# Designing an antibody against an Mrr-like N-terminal domain

How can a binder grip a surface where positive charges, oily side chains and exposed backbone lie side by side? Covering the oily parts is favorable, but polar groups that lose their water need new partners. This site on the bacterial restriction system protein Mrr-like N-terminal domain-containing protein posed that problem for an antibody Fv.

Target sequence: MNSKPNRITESKIGIAALRIMASRPSGEATVHRIKKEMPNYVNLTSEDREQSETRPNEEMWEQQVRNLKSHAATEGNIFCEGFADTPRKGVYKITTAGRSHLRGMGY

Starting design: VH: EVQLQQSGPELVKPGASVKISCKASGYTFSDSFINWVKQSPEKSLEWIGEMFIEYDFVTYNQNFKAKATLTVDQSSSTAYMQLKSLTSEDSAVYYCARAPRNKIDPYLRRFDVWGTGTTVTVSS VL: DIQMTQSPASLSASVGATVTITCRTSENVDGELAWYQQRQGKSPQLLVYAASNLGDGVPSRFSGSGSGTQYSLKINSLQSEDVARYYCQHSRAYPFTFGGGTQLEIK

Predicted starting complex, target first:
Amino acid sequence: MNSKPNRITESKIGIAALRIMASRPSGEATVHRIKKEMPNYVNLTSEDREQSETRPNEEMWEQQVRNLKSHAATEGNIFCEGFADTPRKGVYKITTAGRSHLRGMGY
Amino acid sequence: EVQLQQSGPELVKPGASVKISCKASGYTFSDSFINWVKQSPEKSLEWIGEMFIEYDFVTYNQNFKAKATLTVDQSSSTAYMQLKSLTSEDSAVYYCARAPRNKIDPYLRRFDVWGTGTTVTVSS
Amino acid sequence: DIQMTQSPASLSASVGATVTITCRTSENVDGELAWYQQRQGKSPQLLVYAASNLGDGVPSRFSGSGSGTQYSLKINSLQSEDVARYYCQHSRAYPFTFGGGTQLEIK
Repeated sequence: MNSKPNRITESKIGIAALRIMASRPSGEATVHRIKKEMPNYVNLTSEDREQSETRPNEEMWEQQVRNLKSHAATEGNIFCEGFADTPRKGVYKITTAGRSHLRGMGY
Repeated sequence: EVQLQQSGPELVKPGASVKISCKASGYTFSDSFINWVKQSPEKSLEWIGEMFIEYDFVTYNQNFKAKATLTVDQSSSTAYMQLKSLTSEDSAVYYCARAPRNKIDPYLRRFDVWGTGTTVTVSS
Repeated sequence: DIQMTQSPASLSASVGATVTITCRTSENVDGELAWYQQRQGKSPQLLVYAASNLGDGVPSRFSGSGSGTQYSLKINSLQSEDVARYYCQHSRAYPFTFGGGTQLEIK
């Protein structure tokens, strides 16, 4: 159990991304829109806002939004669990299972 | 009985920060949302944001994201709102309010218990 | 953001009268509308949620109705303790927004 995270977890980024997708009538959101809206759905630390080690024009939390897709084989990841799909490059779409997951949380 | 007790009034200078507390009692704190609302003469009531207590998730009104930070200490059943870079426009009464969790109709938000209110006065 | 237009801004009526306060929304809020009463110097209190459900302990002389973009709060048999400011609020989408309020006075 981590009681003092310096950076937001991928799990929290994943839930926030699902909520952004669900807010769209189509259930689809571009990665650009997800990044733009993310600060309204999460608390970001100064460490989250540090420059990405691999992408000089991005902050570390923005890389974590991209990592949602890159880590799609990892248990617990929103794509791995079937909560979201990628219908085309740069676009994430919430599934029926993703909407049910949010509802079961109380969203 | 369900209560939300807020910290006392704040008189502060421009540029300062304040942290308002909202202590919950009489119910299962983690099974709820805590919302924050600003009441000013010019804009009446404005929703600032919401904290989903169990998961420590937030939702901000975009207009307040640069101004407010919502946090929670579950062990003390206390929600917090920090307001930074204060100006005279931030002078207002601030309320916390509980919205119960409902897994059947989760989008039906109602603020069924309101805090006692915290007056923030920013000297010009 | 969904705009909330509340009318009238103020009203004055005799004890025993029936009064109606209206709330018009800029978009369909699908019944996700609440009413609050705020007496002078006090915190708001829930009166109605989901358009027509009374909050716990709210007198039956209060009732809510409406759908779509048009909602009303009705007070039958007006009493002196009903002097307050009344607000509507939607929860259809983030951000939640409030009406400008209606001040009720006794003649």

All structures and outcomes here were computed, not measured. HC and LC mark the binder's heavy and light chains, and residues without a chain label belong to the target. Numbering is sequential along each chain, not by an antibody scheme. Each candidate was made from the best design so far, called the working design.

## The HC CDR2 face and its neighbors

Relative to the starting design, HC p.Tyr55Val/p.Phe57Asp/p.Asp105Glu greatly weakened the predicted association. HC Phe57 had rested against target Lys12, Ile15, Met105 and Tyr107, with HC Tyr55 also covering Met105. No reliable pose emerged, but trading these rings for a small side chain and a charge plausibly left an oily patch poorly covered.

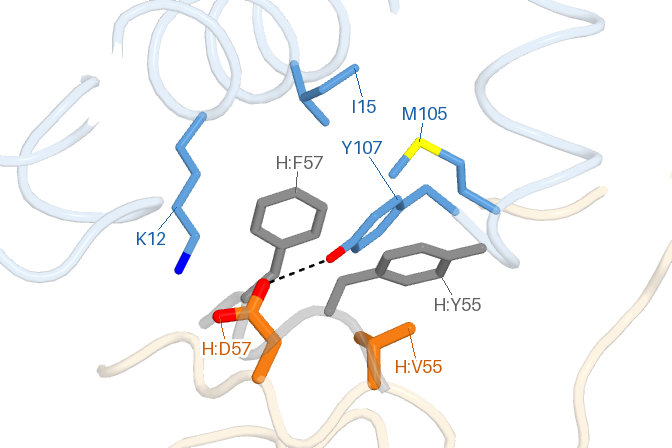
HC p.Phe57Asp/p.Tyr55Val is shown with old side chains in gray, new ones in orange, and target Lys12, Ile15, Met105 and Tyr107 in blue. Here and below, any dashes link polar atoms that lie close in one sampled model; the text counts only contacts that most of the models share.

The computed binding verdict on HC p.Phe33Leu/p.Thr59Phe/p.Asp105Trp was much worse. HC Phe33 had leaned on target Tyr107, and HC Thr59 had hydrogen-bonded to Arg19, which a phenylalanine side chain cannot do. The complex was too uncertain to show which edit mattered.

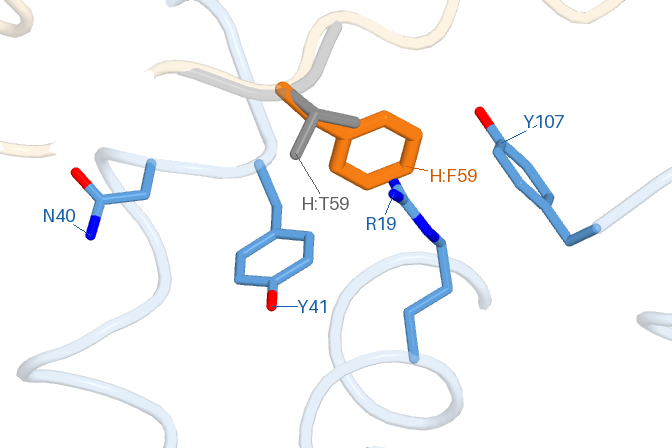
HC p.Thr59Phe is overlaid on the earlier pose beside target Arg19, Asn40, Tyr41 and Tyr107.

With HC p.Thr59Val alone, recognition was predicted to deteriorate sharply. Valine has nearly threonine's shape, with a methyl in place of the hydroxyl. Although the candidate could not be placed reliably, so small a change suggested that the hydrogen bond to target Arg19 was important.

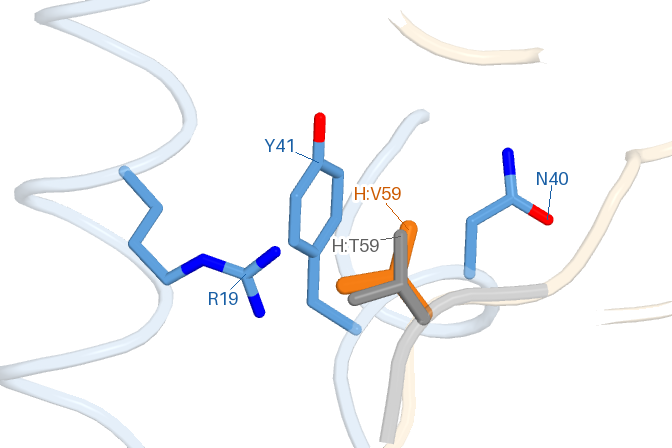
HC p.Thr59Val is overlaid on the earlier pose beside target Arg19, Asn40 and Tyr41.

Candidate HC p.Phe57Val/p.Val58Trp/p.Lys103Trp had far lower predicted affinity. HC Val58 had fitted against target Tyr41, Val42 and Asn43 while its backbone bonded to Arg19. Tryptophan may have crowded that spot, and HC Val57 may have been too short for its patch, but no dependable structure tested either idea.

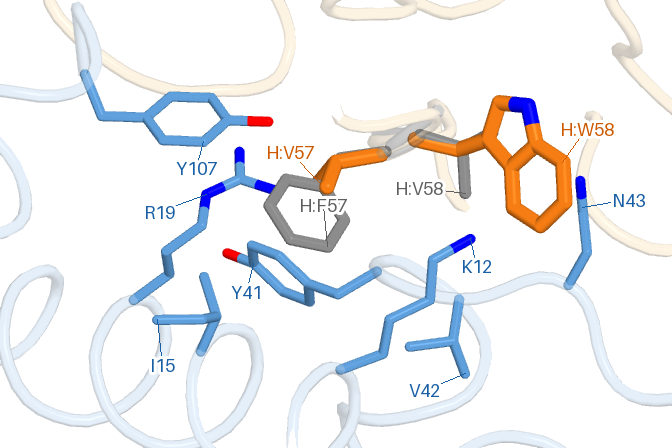
HC p.Val58Trp/p.Phe57Val is overlaid on the earlier pose near target Lys12, Ile15, Arg19, Tyr41, Val42 and Asn43.

HC p.Phe52Trp/p.Tyr55Phe/p.Phe57Trp greatly weakened the modelled association. All three original rings had touched target Met105, and HC Phe52 had also reached Gly106 and Tyr107. Staying aromatic did not preserve a credible pose, perhaps because two tryptophans needed too much room.

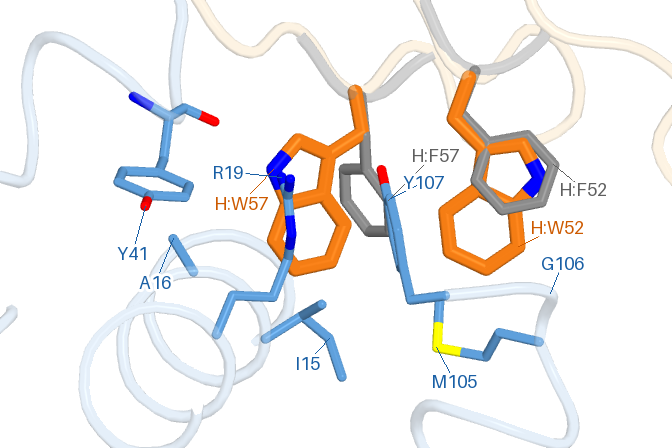
HC p.Phe57Trp/p.Phe52Trp is overlaid on the earlier pose near target Ile15, Arg19, Met105, Gly106 and Tyr107.

For HC p.Tyr55His/p.Val58Ser/p.Pro106Arg, predicted binding was much worse. HC Pro106, in CDR3, had nestled against target Arg103, Gly106 and Tyr107. The new arrangement was unresolved, but three packing residues had become more polar, and target Arg103 may have repelled the incoming arginine.

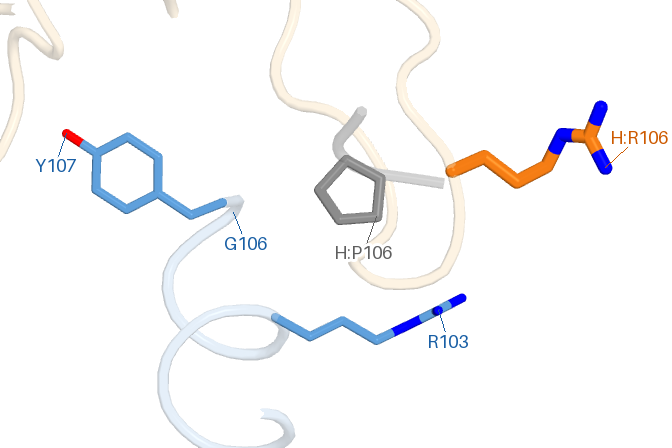
HC p.Pro106Arg is overlaid on the earlier pose beside target Arg103, Gly106 and Tyr107.

## Around target Tyr107

With HC p.Phe52Asp/p.Phe57Leu/p.Lys103Ile, recognition was predicted to improve. HC Asp52 gave up the ring's contacts with target Met105 and Gly106, but stayed against Tyr107 and hydrogen-bonded to it. HC Leu57 kept contact with Lys12 and Tyr107, while HC Ile103 settled onto Gly104, which the lysine had only grazed. HC Asp56 also gained packing against Lys12, and HC Arg109 bonded to the Gly106 backbone.

Tyrosine has both a ring and a hydroxyl, so a polar partner among nonpolar neighbors plausibly suited it. No edit could be credited alone, and all three entered the working design.

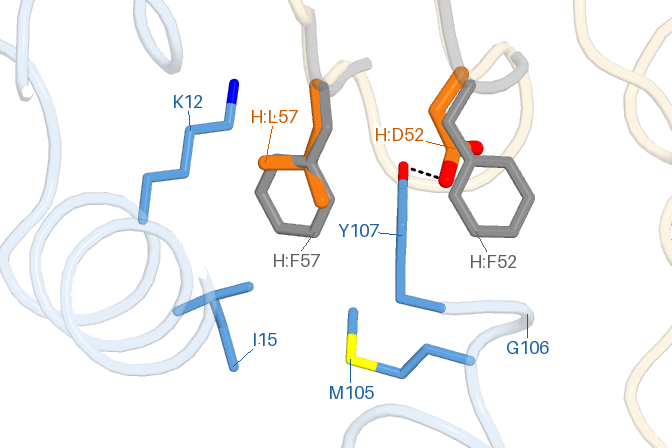
HC p.Phe57Leu/p.Phe52Asp is shown with target Lys12, Ile15, Met105, Gly106 and Tyr107.

Candidate HC p.Ile53Pro had higher predicted affinity and was carried forward. Neither residue made steady contact with the target, and HC Val58 lost its contact with Tyr41, so the contacts did not explain the gain. Proline may have stiffened CDR2 in a useful shape.

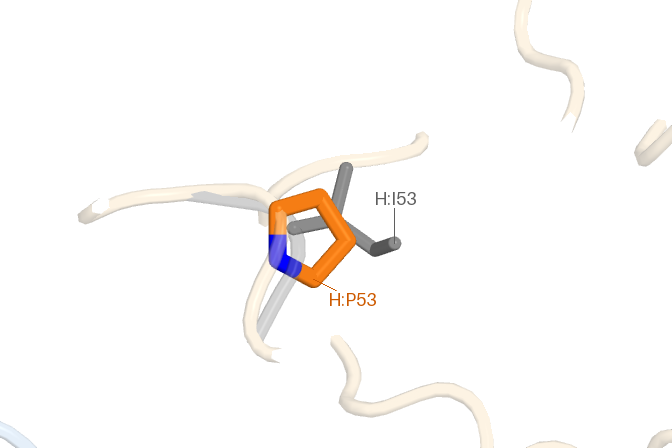
HC p.Ile53Pro is shown with no target residue near enough to draw.

Relative to the working design, HC p.Leu57Arg/p.Ile103Ser/p.Pro106Ser greatly weakened the predicted association. The replaced residues had together covered target Arg103, Gly104, Gly106 and Tyr107. No trustworthy pose remained; lost packing and a new positive charge near Lys12 were both possible causes.

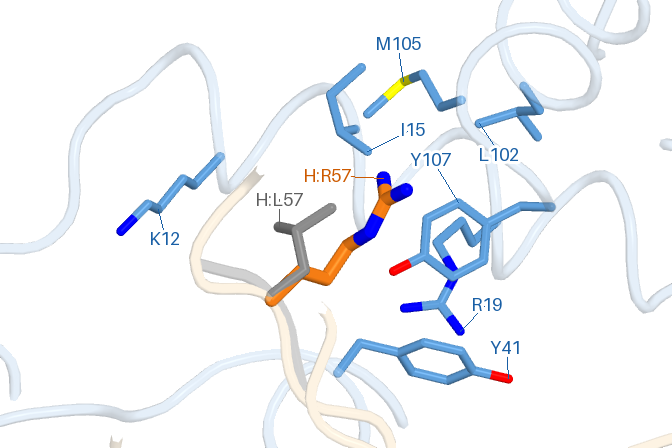
HC p.Leu57Arg is overlaid on the earlier pose near target Lys12, Ile15, Arg19, Met105 and Tyr107.

The computed binding verdict on HC p.Asp105Arg with LC p.Tyr94Phe/p.Phe96Trp was an improvement, and all three edits were kept. LC Tyr94 had only brushed target Arg19 and Tyr107, whereas LC Phe94 lay against Tyr41. HC Lys65 also regained contact with Pro39. Shedding the hydroxyl may have favored ring packing, though HC Arg105 and LC Trp96, which lacked steady target contacts, could have helped indirectly.

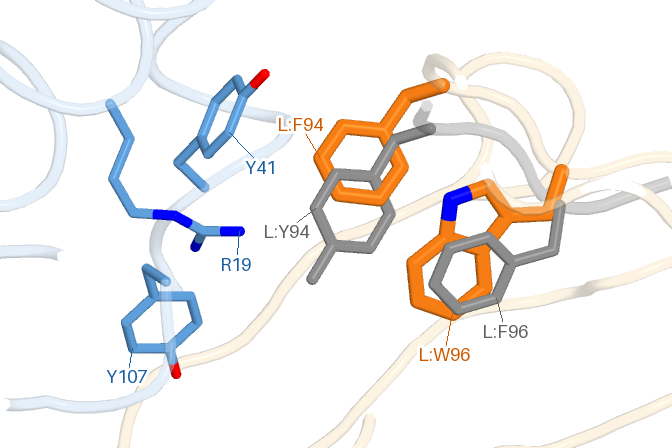
LC p.Tyr94Phe/p.Phe96Trp is shown with target Arg19, Tyr41 and Tyr107.

With HC p.Asp52Arg, recognition was predicted to deteriorate severely. Arginine still touched target Tyr107 but hydrogen-bonded to the Met105 backbone instead. HC Arg101 lost its own bond to that backbone and moved against Gly106, and HC Ile103 left Gly104. The long, positive side chain apparently disturbed its neighbors more than its new bond could repay.

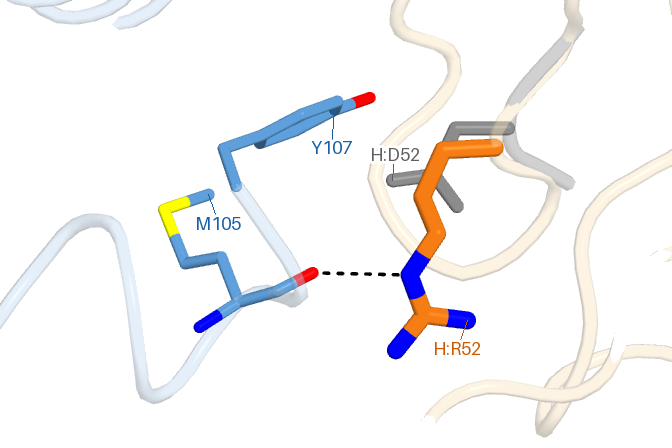
HC p.Asp52Arg is shown with target Met105 and Tyr107.

Candidate HC p.Tyr55Gln/p.Leu57Thr with LC p.Phe94Leu had far lower predicted affinity. The original side chains had covered target Met105, Lys12, Tyr107 and Tyr41. Smaller or more polar replacements probably covered them less well, although their placement was uncertain.

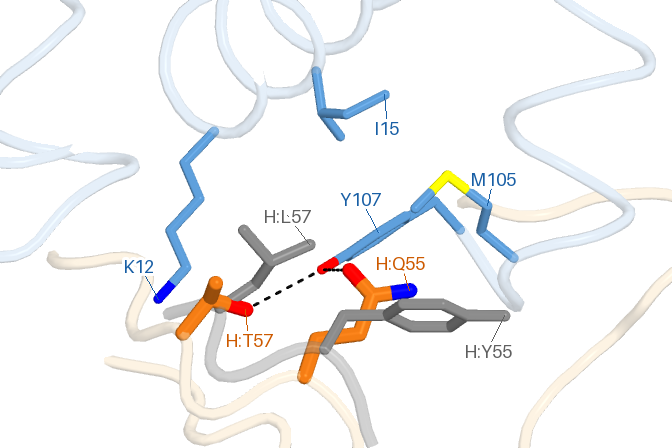
HC p.Leu57Thr/p.Tyr55Gln is shown with target Lys12, Ile15, Met105 and Tyr107.

## HC CDR3 and the target's helix end

HC p.Ile103Ser/p.Pro106Ser/p.Arg109Tyr weakened the modelled association. HC Ser103 merely grazed target Arg103, HC Ser106 lost proline's packing, and HC Tyr109 did not replace the bond to Gly106. The HC Ile104 backbone bond to Arg103 and the HC Lys65 contact with Pro39 also disappeared, suggesting a wider loosening.

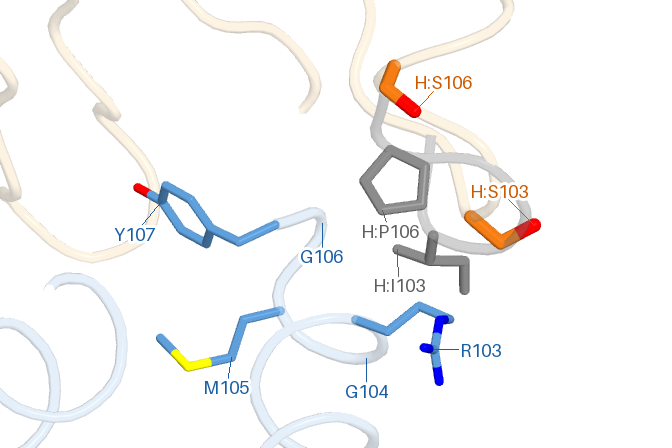
HC p.Ile103Ser/p.Pro106Ser is shown with target Arg103 through Tyr107.

For HC p.Leu57Gly/p.Arg101Trp/p.Pro106Lys, predicted binding was much worse. HC Arg101 had bonded to the target Met105 backbone, a natural role for arginine where a helix ends in exposed carbonyls. Losing it along with the leucine and proline packing may explain why no convincing pose emerged.

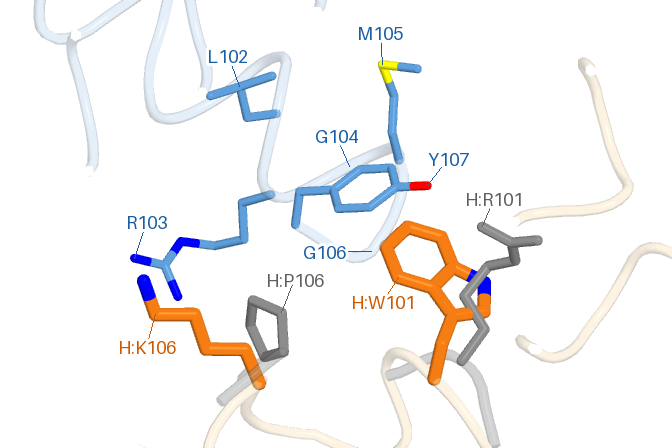
HC p.Arg101Trp/p.Pro106Lys is overlaid on the earlier pose beside target Leu102 through Tyr107.

## Target Lys12 and the surrounding contacts

With HC p.Phe33Trp/p.Asp56Phe and LC p.Phe94Val, recognition was predicted to deteriorate sharply. HC Trp33 added a hydrogen bond to target Tyr107 and contact with Gly106. However, HC Phe56 lost aspartate's salt bridge and backbone bond to Lys12, and LC Val94 did not reach Tyr41. HC Leu57 shifted from Lys12 to Ile15, while HC Ile103 and HC Ile104 lost their holds on the helix end. These losses seemingly outweighed the gains.

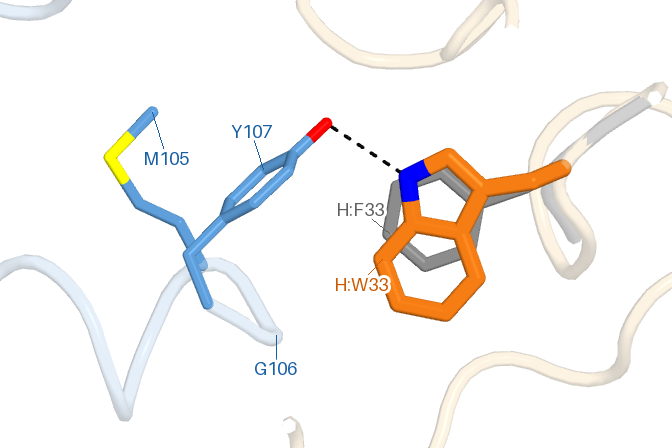
HC p.Phe33Trp is shown with target Met105, Gly106 and Tyr107.

Candidate HC p.Asp56Arg/p.Ile103His/p.Pro106Gln had far lower predicted affinity. The salt bridge to target Lys12 gave way to a glancing contact between like charges. HC His103 and HC Arg101 met Gly106, but HC Gln106 made no lasting contact, and HC Ile104 and HC Arg109 lost their hydrogen bonds. Both charge reversal and a looser CDR3 probably contributed.

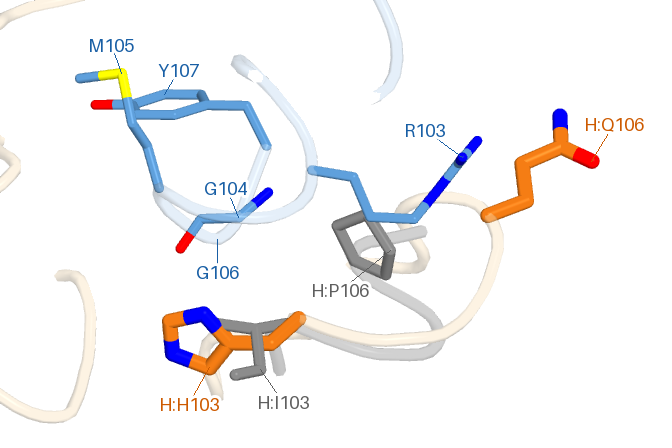
HC p.Ile103His/p.Pro106Gln is shown with target Arg103 through Tyr107.

## The whole interface

The best design carried HC p.Phe52Asp/p.Ile53Pro/p.Phe57Leu/p.Lys103Ile/p.Asp105Arg and LC p.Tyr94Phe/p.Phe96Trp. It was predicted to bind far better than the start, through a confidently modelled interface.

Final design: VH: EVQLQQSGPELVKPGASVKISCKASGYTFSDSFINWVKQSPEKSLEWIGEMDPEYDLVTYNQNFKAKATLTVDQSSSTAYMQLKSLTSEDSAVYYCARAPRNIIRPYLRRFDVWGTGTTVTVSS VL: DIQMTQSPASLSASVGATVTITCRTSENVDGELAWYQQRQGKSPQLLVYAASNLGDGVPSRFSGSGSGTQYSLKINSLQSEDVARYYCQHSRAFPWTFGGGTQLEIK

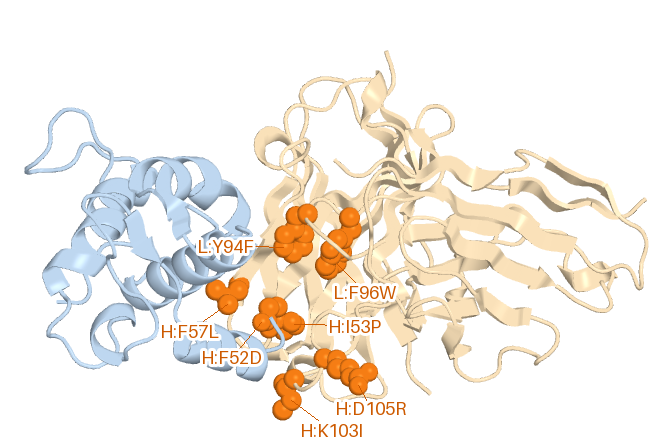
The final complex is shown with the target in pale blue, the binder in pale orange and the changed side chains as orange spheres.

The predictions favored surrounding target Tyr107 with nonpolar packing from HC Phe33, HC Leu57 and HC Pro106, plus a short hydrogen-bond acceptor, HC Asp52. The target's positive charges were best met by acidic HC Asp56 at Lys12 and the HC Thr59 hydroxyl at Arg19. At the helix end, HC Arg101 and HC Arg109 supplied bonds to the backbone while HC Tyr55 and HC Ile103 supplied packing. Compact HC Val58, aromatic LC Phe94 and framework residues HC Tyr60, HC Lys65 and HC Leu70 held the stretch from Pro39 to Asn43.

Single edits supported only HC Asp52, HC Pro53 and HC Thr59; the other preferences were inferred from grouped edits or contacts. Within that limit, the predictions argued against adding positive charge or much bulk to the HC CDR2 face, removing its polar partners for Lys12 and Arg19, or replacing packing residues with small or polar ones.